The target, an (S)-ureidoglycine aminohydrolase cupin domain-containing protein: MSGEQAGGQADALRLVAGALTDAPGLALEHEPVAADQVVAGAPTTGYLALDESDAGEIGVWEMSVGAMRDVEVDEVFVVLAGDATVEFESPALAPIELRPGSVVRLEAGMQTVWTVREALRKVFISR

The starting binder, a nanobody: QVQLVETGGGLVQPGGSLRLSCTASGFTFSWFSMYWVRQAPGKGLEWLSGINGNGGSTSYARSVKGRFTISRDNAKNTLYLQMNSLQPDDTAVYFCVKVNIFVHHRRVTYYWGQGTQVTVSS

The site lies mostly on the target's strands. It mixes acidic residues (Asp70, Glu72, Glu75) with aromatic and aliphatic ones (Trp61, Val71, Trp114), and loops contribute Glu31, Asp36 and Gln37. Both chains are numbered sequentially, with no antibody numbering scheme.

All structures and effects on binding described here come from a structure prediction model, not from experiments. Each round alters the parent, meaning the best design so far.

## Round 1: Positions 28, 31 and 101

The starting nanobody has no reliable placement on the target, so its contacts are unknown. What happens with Thr28Tyr and Trp31Arg in its first binding loop, CDR1, plus Ile101Leu in CDR3?

Prediction: The combination is damaging. The model cannot place this variant reliably either, and the parent stays.

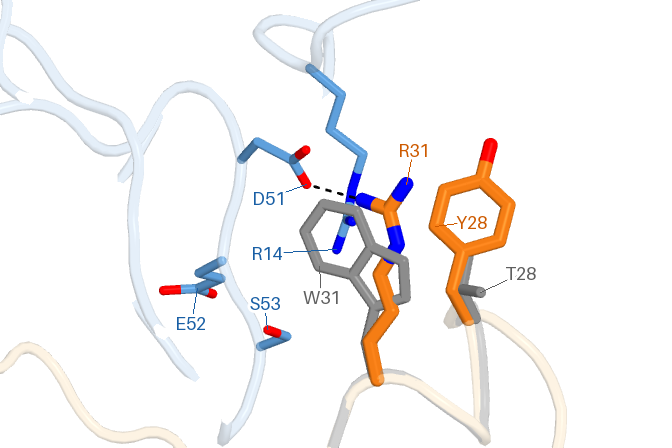
Trp31Arg and Thr28Tyr near target Arg14, Asp51 and Glu52, with the old binder laid onto the new pose, old side chains gray, new ones orange and target residues blue. Dashes in these pictures mark polar contacts in a single prediction; the description keeps to bonds found in a majority of the models.

## Round 2: Positions 53, 104 and 105

How does the nanobody fare with Gly53His in CDR2, along with His104Tyr and His105Thr in CDR3?

Prediction: These changes are expected to be damaging and are dropped. No dependable complex emerges to show why.

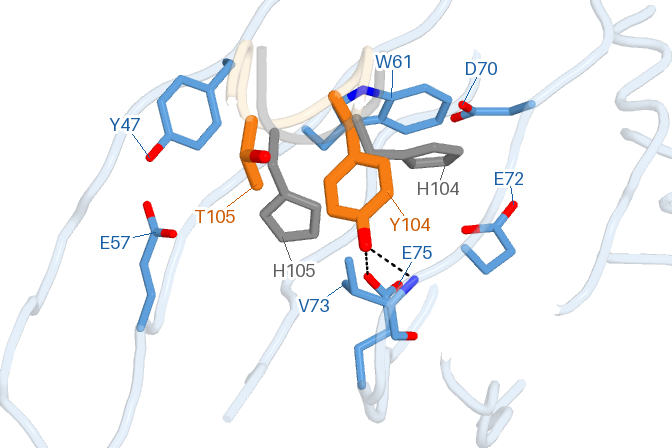
His104Tyr and His105Thr among target Trp61, Asp70, Glu72 and Glu75.

## Round 3: Positions 28, 53 and 107

Thr28Ala, Gly53Ala and Arg107Ser put a small side chain in each binding loop. What is their joint effect?

Prediction: Together they prove damaging in the model, and the binding geometry remains uncertain.

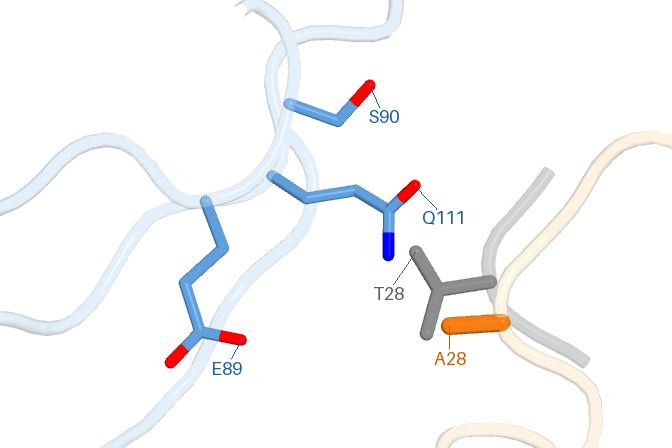
Thr28Ala beside target Glu89, Ser90 and Gln111.

## Round 4: Positions 28, 31 and 106

What if Thr28Ala and Trp31Ser shrink CDR1's side chains while Arg106Gln takes a positive charge from CDR3?

Prediction: This set is also computed to be damaging. Without a trustworthy pose, no particular contact can be blamed.

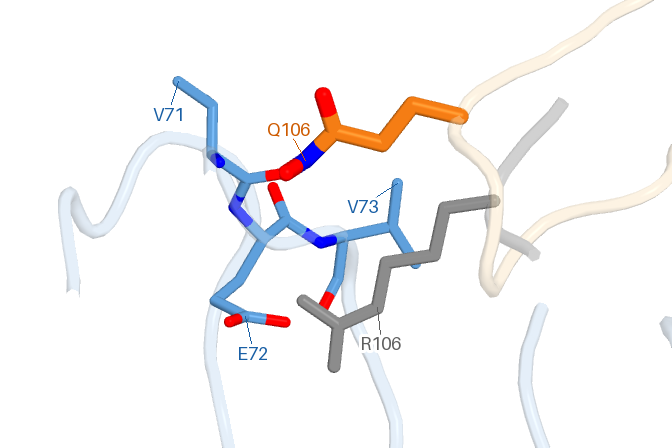
Arg106Gln near target Val71, Glu72 and Val73, with the old binder laid onto the new pose.

## Round 5: Position 106

Arg106Gly removes a long, charged side chain from CDR3. Does that matter by itself?

Prediction: Yes, it is damaging. The placement is still unresolved, though losing a positive charge may be unhelpful against such an acidic target.

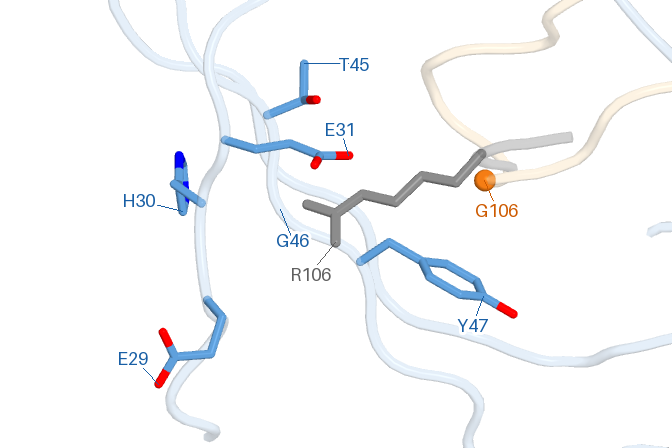
Arg106Gly with target Glu29, Glu31, Thr45 and Tyr47.

## Round 6: Positions 31, 53 and 106

Trp31Thr, Gly53Asn and Arg106Asn bring neutral polar groups into all three loops. How does the design respond?

Prediction: The trio is predicted to be damaging, with no credible interface to interpret. The starting sequence remains the parent.

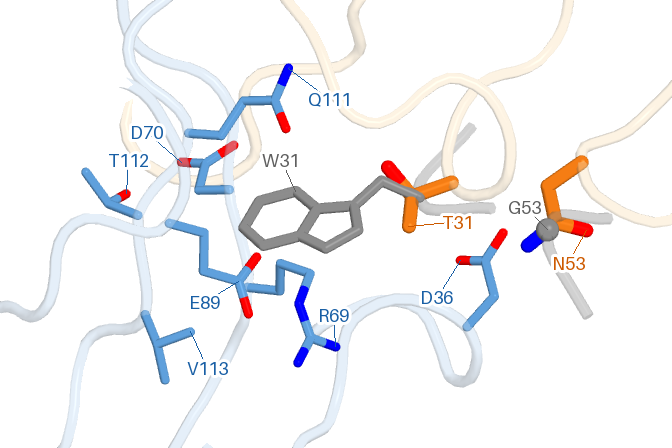
Trp31Thr and Gly53Asn near target Asp36, Arg69, Glu89 and Gln111.

## Round 7: Position 104

His104Gln exchanges a ring in CDR3 for a flexible amide. What does that do?

Prediction: The change is strongly advantageous, and this variant becomes the parent. The nanobody now takes a well-defined position, with its Gln104 against target Trp61 and Trp114. The side chain hydrogen-bonds to target Asp70, Glu72 and Lys122, and the backbone also bonds to Asp70. An amide can donate and accept hydrogen bonds at once, which probably suits a pocket holding both kinds of charge.

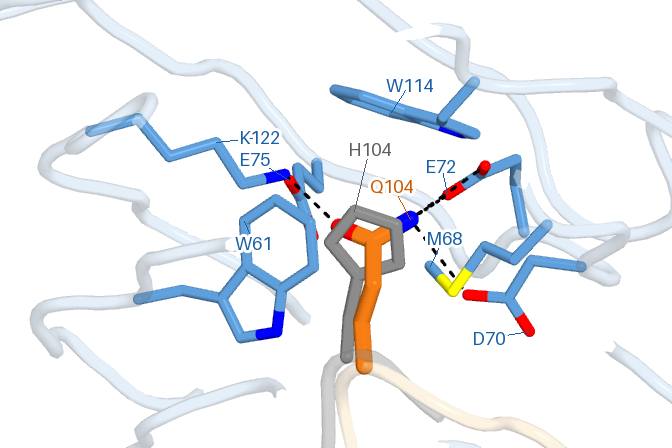
His104Gln among target Trp61, Asp70, Glu72, Trp114 and Lys122.

## Round 8: Position 28

The parent's Thr28 only grazes target Glu89 and Gln111. What comes of the larger, nonpolar side chain in Thr28Leu?

Prediction: It is tolerated, with essentially no difference, so the parent is kept. Leu28 rests against target Glu89, Ser90 and Gln111 and makes a backbone hydrogen bond to Gln111. Extra nonpolar contact may be worth little on this polar patch.

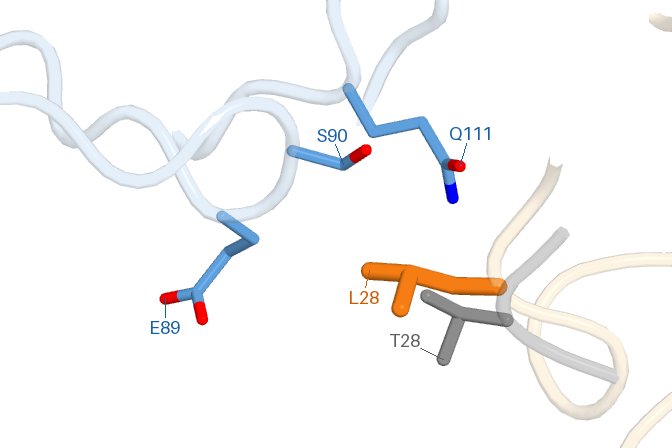
Thr28Leu beside target Glu89, Ser90 and Gln111.

## Round 9: Positions 28, 102 and 103

In the parent, Phe102 lies on target Val71, Glu72 and Val73. Its neighbour Val103 meets target Gln37, Met68 and Asp70, with a backbone hydrogen bond to Asp70. What follows from Phe102His and Val103Arg, plus Thr28Ala at the lightly engaged CDR1 position?

Prediction: The overall effect is damaging. Ala28, His102 and Arg103 form hydrogen bonds to target Gln111, the Val71 backbone and Gln37, respectively, but His102 no longer packs against target Glu72. The new bonds may not repay the cost of putting polar groups beside the target's valines and methionine.

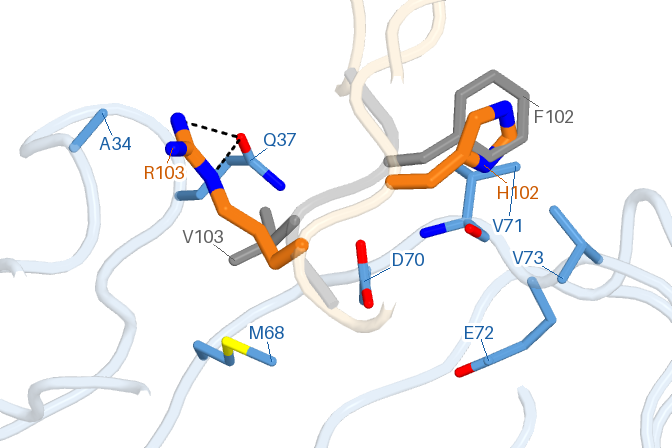
Val103Arg and Phe102His with target Gln37, Met68, Val71 and Val73.

## Round 10: Positions 28, 31 and 105

The binder's Trp31 spreads across target Arg69, Glu89, Gln111, Thr112 and Val113, a patch that Thr28 only brushes. Binder His105 touches target Val73 and Phe124 and hydrogen-bonds to Glu75. How do Thr28Asn, Trp31Leu and His105Met perform?

Prediction: They are severely damaging, and the model no longer settles on a pose. Losing the broad tryptophan ring or the polar partner for target Glu75 could be responsible, but this round cannot separate the changes.

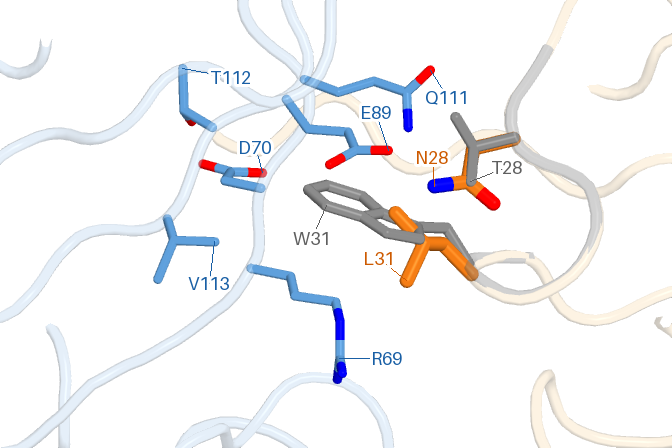
Trp31Leu and Thr28Asn near target Arg69, Glu89 and Gln111, with the variant laid onto the parent's pose.

## Round 11: Position 102

The binder's Phe102 covers target Glu72 and the valines on either side. What happens when Phe102Arg puts a positive charge there?

Prediction: This single change is predicted to be highly damaging, and the placement becomes unreliable. Covering target Val71 and Val73 with a ring appears to matter more than offering the glutamate an opposite charge.

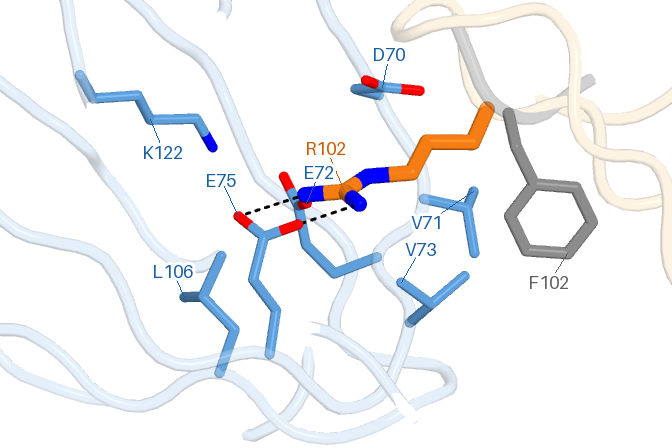
Phe102Arg with target Asp70, Val71, Glu72 and Val73.

## Round 12: Positions 102, 103 and 104

The parent has Phe102 on the target's valines, Val103 by target Met68, and Gln104 hydrogen-bonded in the tryptophan-lined pocket. What do Phe102Val, Val103Asn and Gln104Lys make of this stretch?

Prediction: The result is very damaging. Lys104 forms salt bridges with target Asp70 and Glu72, and Asn103 hydrogen-bonds to target Thr45 and Trp61, but Val102 hardly reaches the surface. Lost packing may outweigh the new bonds, and Lys104 also sits against the like charge of target Lys122.

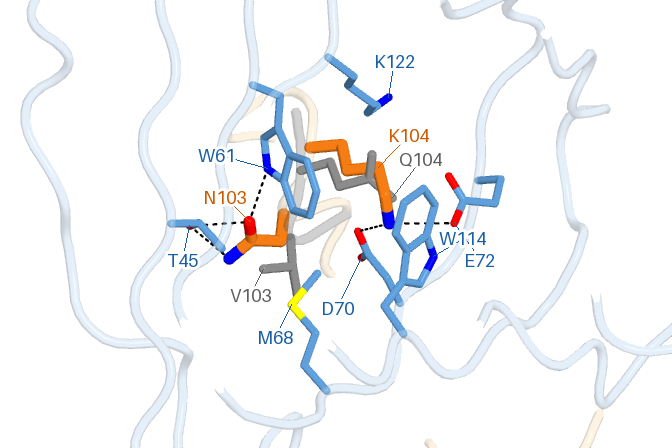
Gln104Lys and Val103Asn among target Thr45, Trp61, Asp70, Glu72 and Lys122.

## Round 13: Position 102

Phe102Tyr adds a hydroxyl to the binder ring that lies over target Val71, Glu72 and Val73. Does it make a difference?

Prediction: It is advantageous and is carried forward. Tyr102 keeps the same packing partners, consistent with a preference for a large aromatic side chain here. Elsewhere, binder Asn52 gains a hydrogen bond to target Asp36. The hydroxyl has no evident bond of its own, so the contacts do not fully explain the gain.

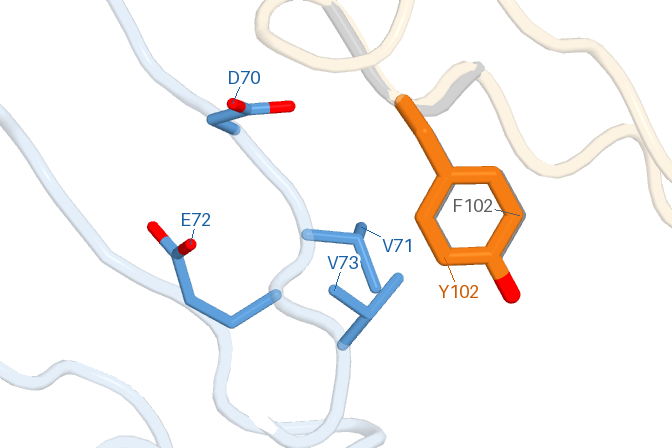
Phe102Tyr beside target Val71, Glu72 and Val73.

## Round 14: Position 103

Binder Val103 nestles against target Gln37, Met68 and Asp70. What does one more carbon, through Val103Ile, bring?

Prediction: The change is tolerated but neutral, and is not adopted. Ile103 keeps the valine's contacts and reaches target Val33, while binder Ile101 now meets target Gln37. The bond from Asn52 to target Asp36 disappears, so gains and losses may cancel.

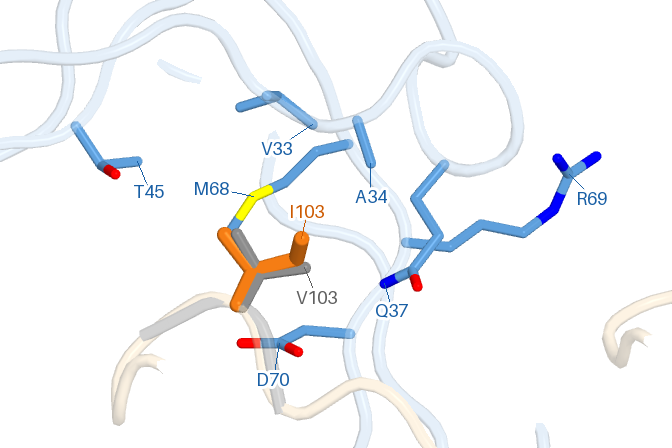
Val103Ile with target Val33, Gln37, Met68 and Asp70.

## Round 15: Position 32

In CDR1, Phe32 leans on target Val71 and Gln111. How does adding a hydroxyl to this ring, Phe32Tyr, turn out?

Prediction: Here it is expected to be damaging. Tyr32 stays on target Val71 and trades packing on Gln111 for a hydrogen bond. Meanwhile, binder Thr28 and Asn52 lose their bonds to target Glu89 and Asp36, which suggests that accommodating the hydroxyl shifts the loops.

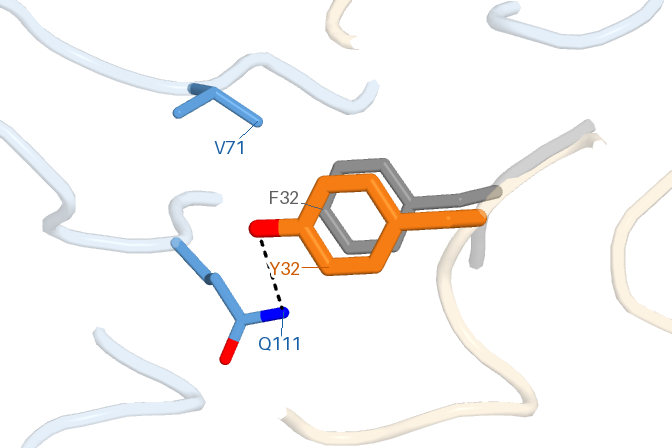
Phe32Tyr next to target Val71 and Gln111.

## Round 16: Positions 33, 102 and 104

The parent's Ser33 skims target Asp36, its Tyr102 covers the target's valines, and its Gln104 bonds to target Asp70, Glu72 and Lys122. What is the effect of Ser33Thr, the reversal Tyr102Phe, and Gln104Arg?

Prediction: The set is severely damaging and leaves no convincing pose. Phe102 is compatible with a defined complex in earlier rounds, so suspicion falls on Arg104, which may be too large and positive for the pocket. A contribution from Thr33 cannot be excluded.

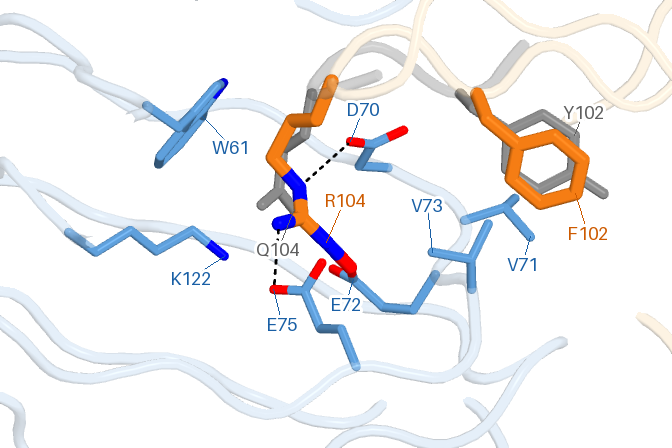
Gln104Arg and Tyr102Phe near target Trp61, Asp70, Glu72 and Lys122.

## Round 17: Positions 28, 100 and 103

In the current parent, Thr28 hydrogen-bonds to target Glu89 and Gln111, while binder Asn100 has no consistent partner. Binder Val103 sits by target Gln37, Met68 and Asp70. What happens when Thr28Leu, Asn100Thr and Val103Ile come together?

Prediction: The combination is advantageous, and all three changes join the parent. Leu28 packs against target Glu89, Ser90 and Gln111, Thr100 meets target Val71, and Ile103 extends to target Val33. The backbone of binder Ile101 also bonds to target Gln37. Since Thr28Leu and Val103Ile are each neutral alone, the benefit may come from Thr100 or from the changes acting together.

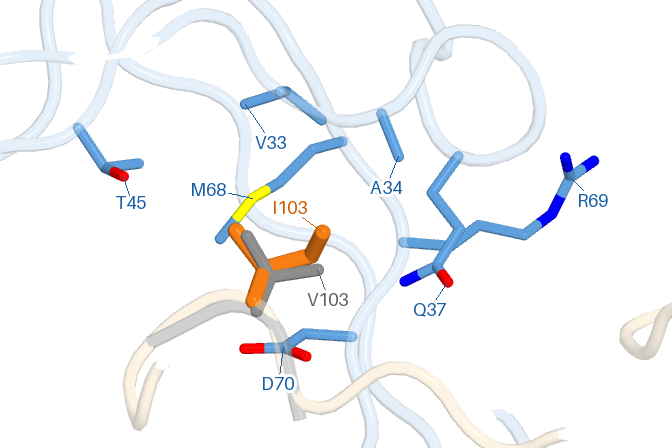
Val103Ile among target Val33, Gln37, Met68 and Asp70.

## Round 18: Positions 33, 53 and 105

Binder Ser33 makes only glancing contact with target Asp36, and binder Gly53 has no lasting contact. In CDR3, His105 lies on target Val73 and Phe124 and hydrogen-bonds to Glu75. Where do Ser33Gly, Gly53Ser and His105Arg lead?

Prediction: These changes are predicted to be advantageous and are kept. Ser53 hydrogen-bonds to target Asp36 and Arg69, and Arg105 retains the histidine's packing while forming a salt bridge with target Glu75. Gly33 remains marginal, and Leu28 loses its backbone bond to target Gln111. The new polar contacts plausibly drive the gain, though no change is tested alone.

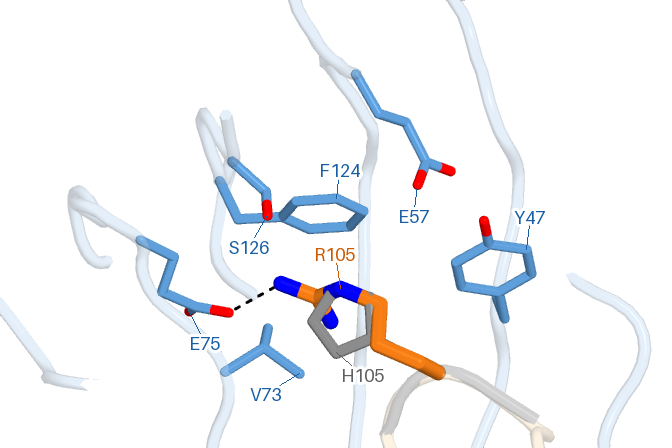
His105Arg with target Val73, Glu75 and Phe124.

## The resulting design

The best design overall comes from round 18 and is predicted to bind far better than the start. It carries Thr28Leu, Ser33Gly, Gly53Ser, Asn100Thr, Phe102Tyr, Val103Ile, His104Gln and His105Arg.

Its sequence: QVQLVETGGGLVQPGGSLRLSCTASGFLFSWFGMYWVRQAPGKGLEWLSGINSNGGSTSYARSVKGRFTISRDNAKNTLYLQMNSLQPDDTAVYFCVKVTIYIQRRRVTYYWGQGTQVTVSS

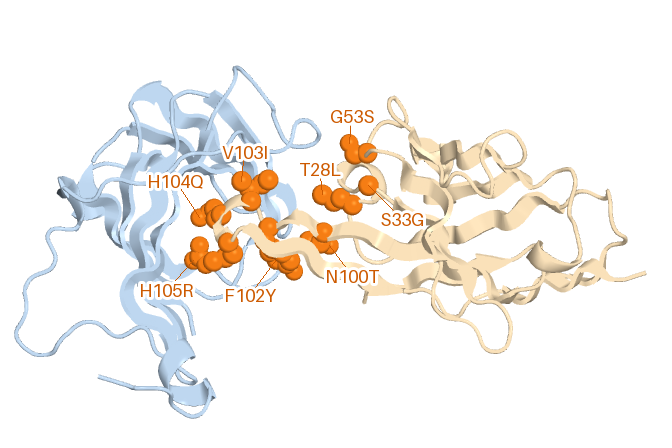
The whole final complex, with the target pale blue, the binder pale orange and side chains that differ from the start as orange spheres.

## What this target wants

The predictions favor an interface centred on binder positions 102 to 106. The clearest preference is for glutamine at 104, a neutral amide that rests against target Trp61 and Trp114 and bonds to both acidic and basic neighbours. Position 102 favors a large aromatic over target Val71 and Val73, with tyrosine ahead of phenylalanine. At 103, either valine or isoleucine suits the surface around target Met68.

Positive charge appears to fit at binder positions 105 and 106, where arginines pair with target Glu75 and Glu31. Further support comes from Trp31 and Phe32 in CDR1, which pack around target Gln111. Small hydroxyl-bearing residues also look useful, with Ser53 at target Asp36 and Thr100 at target Val71, although both are seen only in combinations.

The predictions argue against adding positive charge simply because the site is acidic. Every variant with arginine or lysine at 102, 103 or 104 fares worse, though only Phe102Arg is tested alone. They also disfavor tyrosine at 32, glycine at 106 and every tested combination that replaces Trp31. In these models, a new hydrogen bond or salt bridge is most promising when the packing around it is preserved.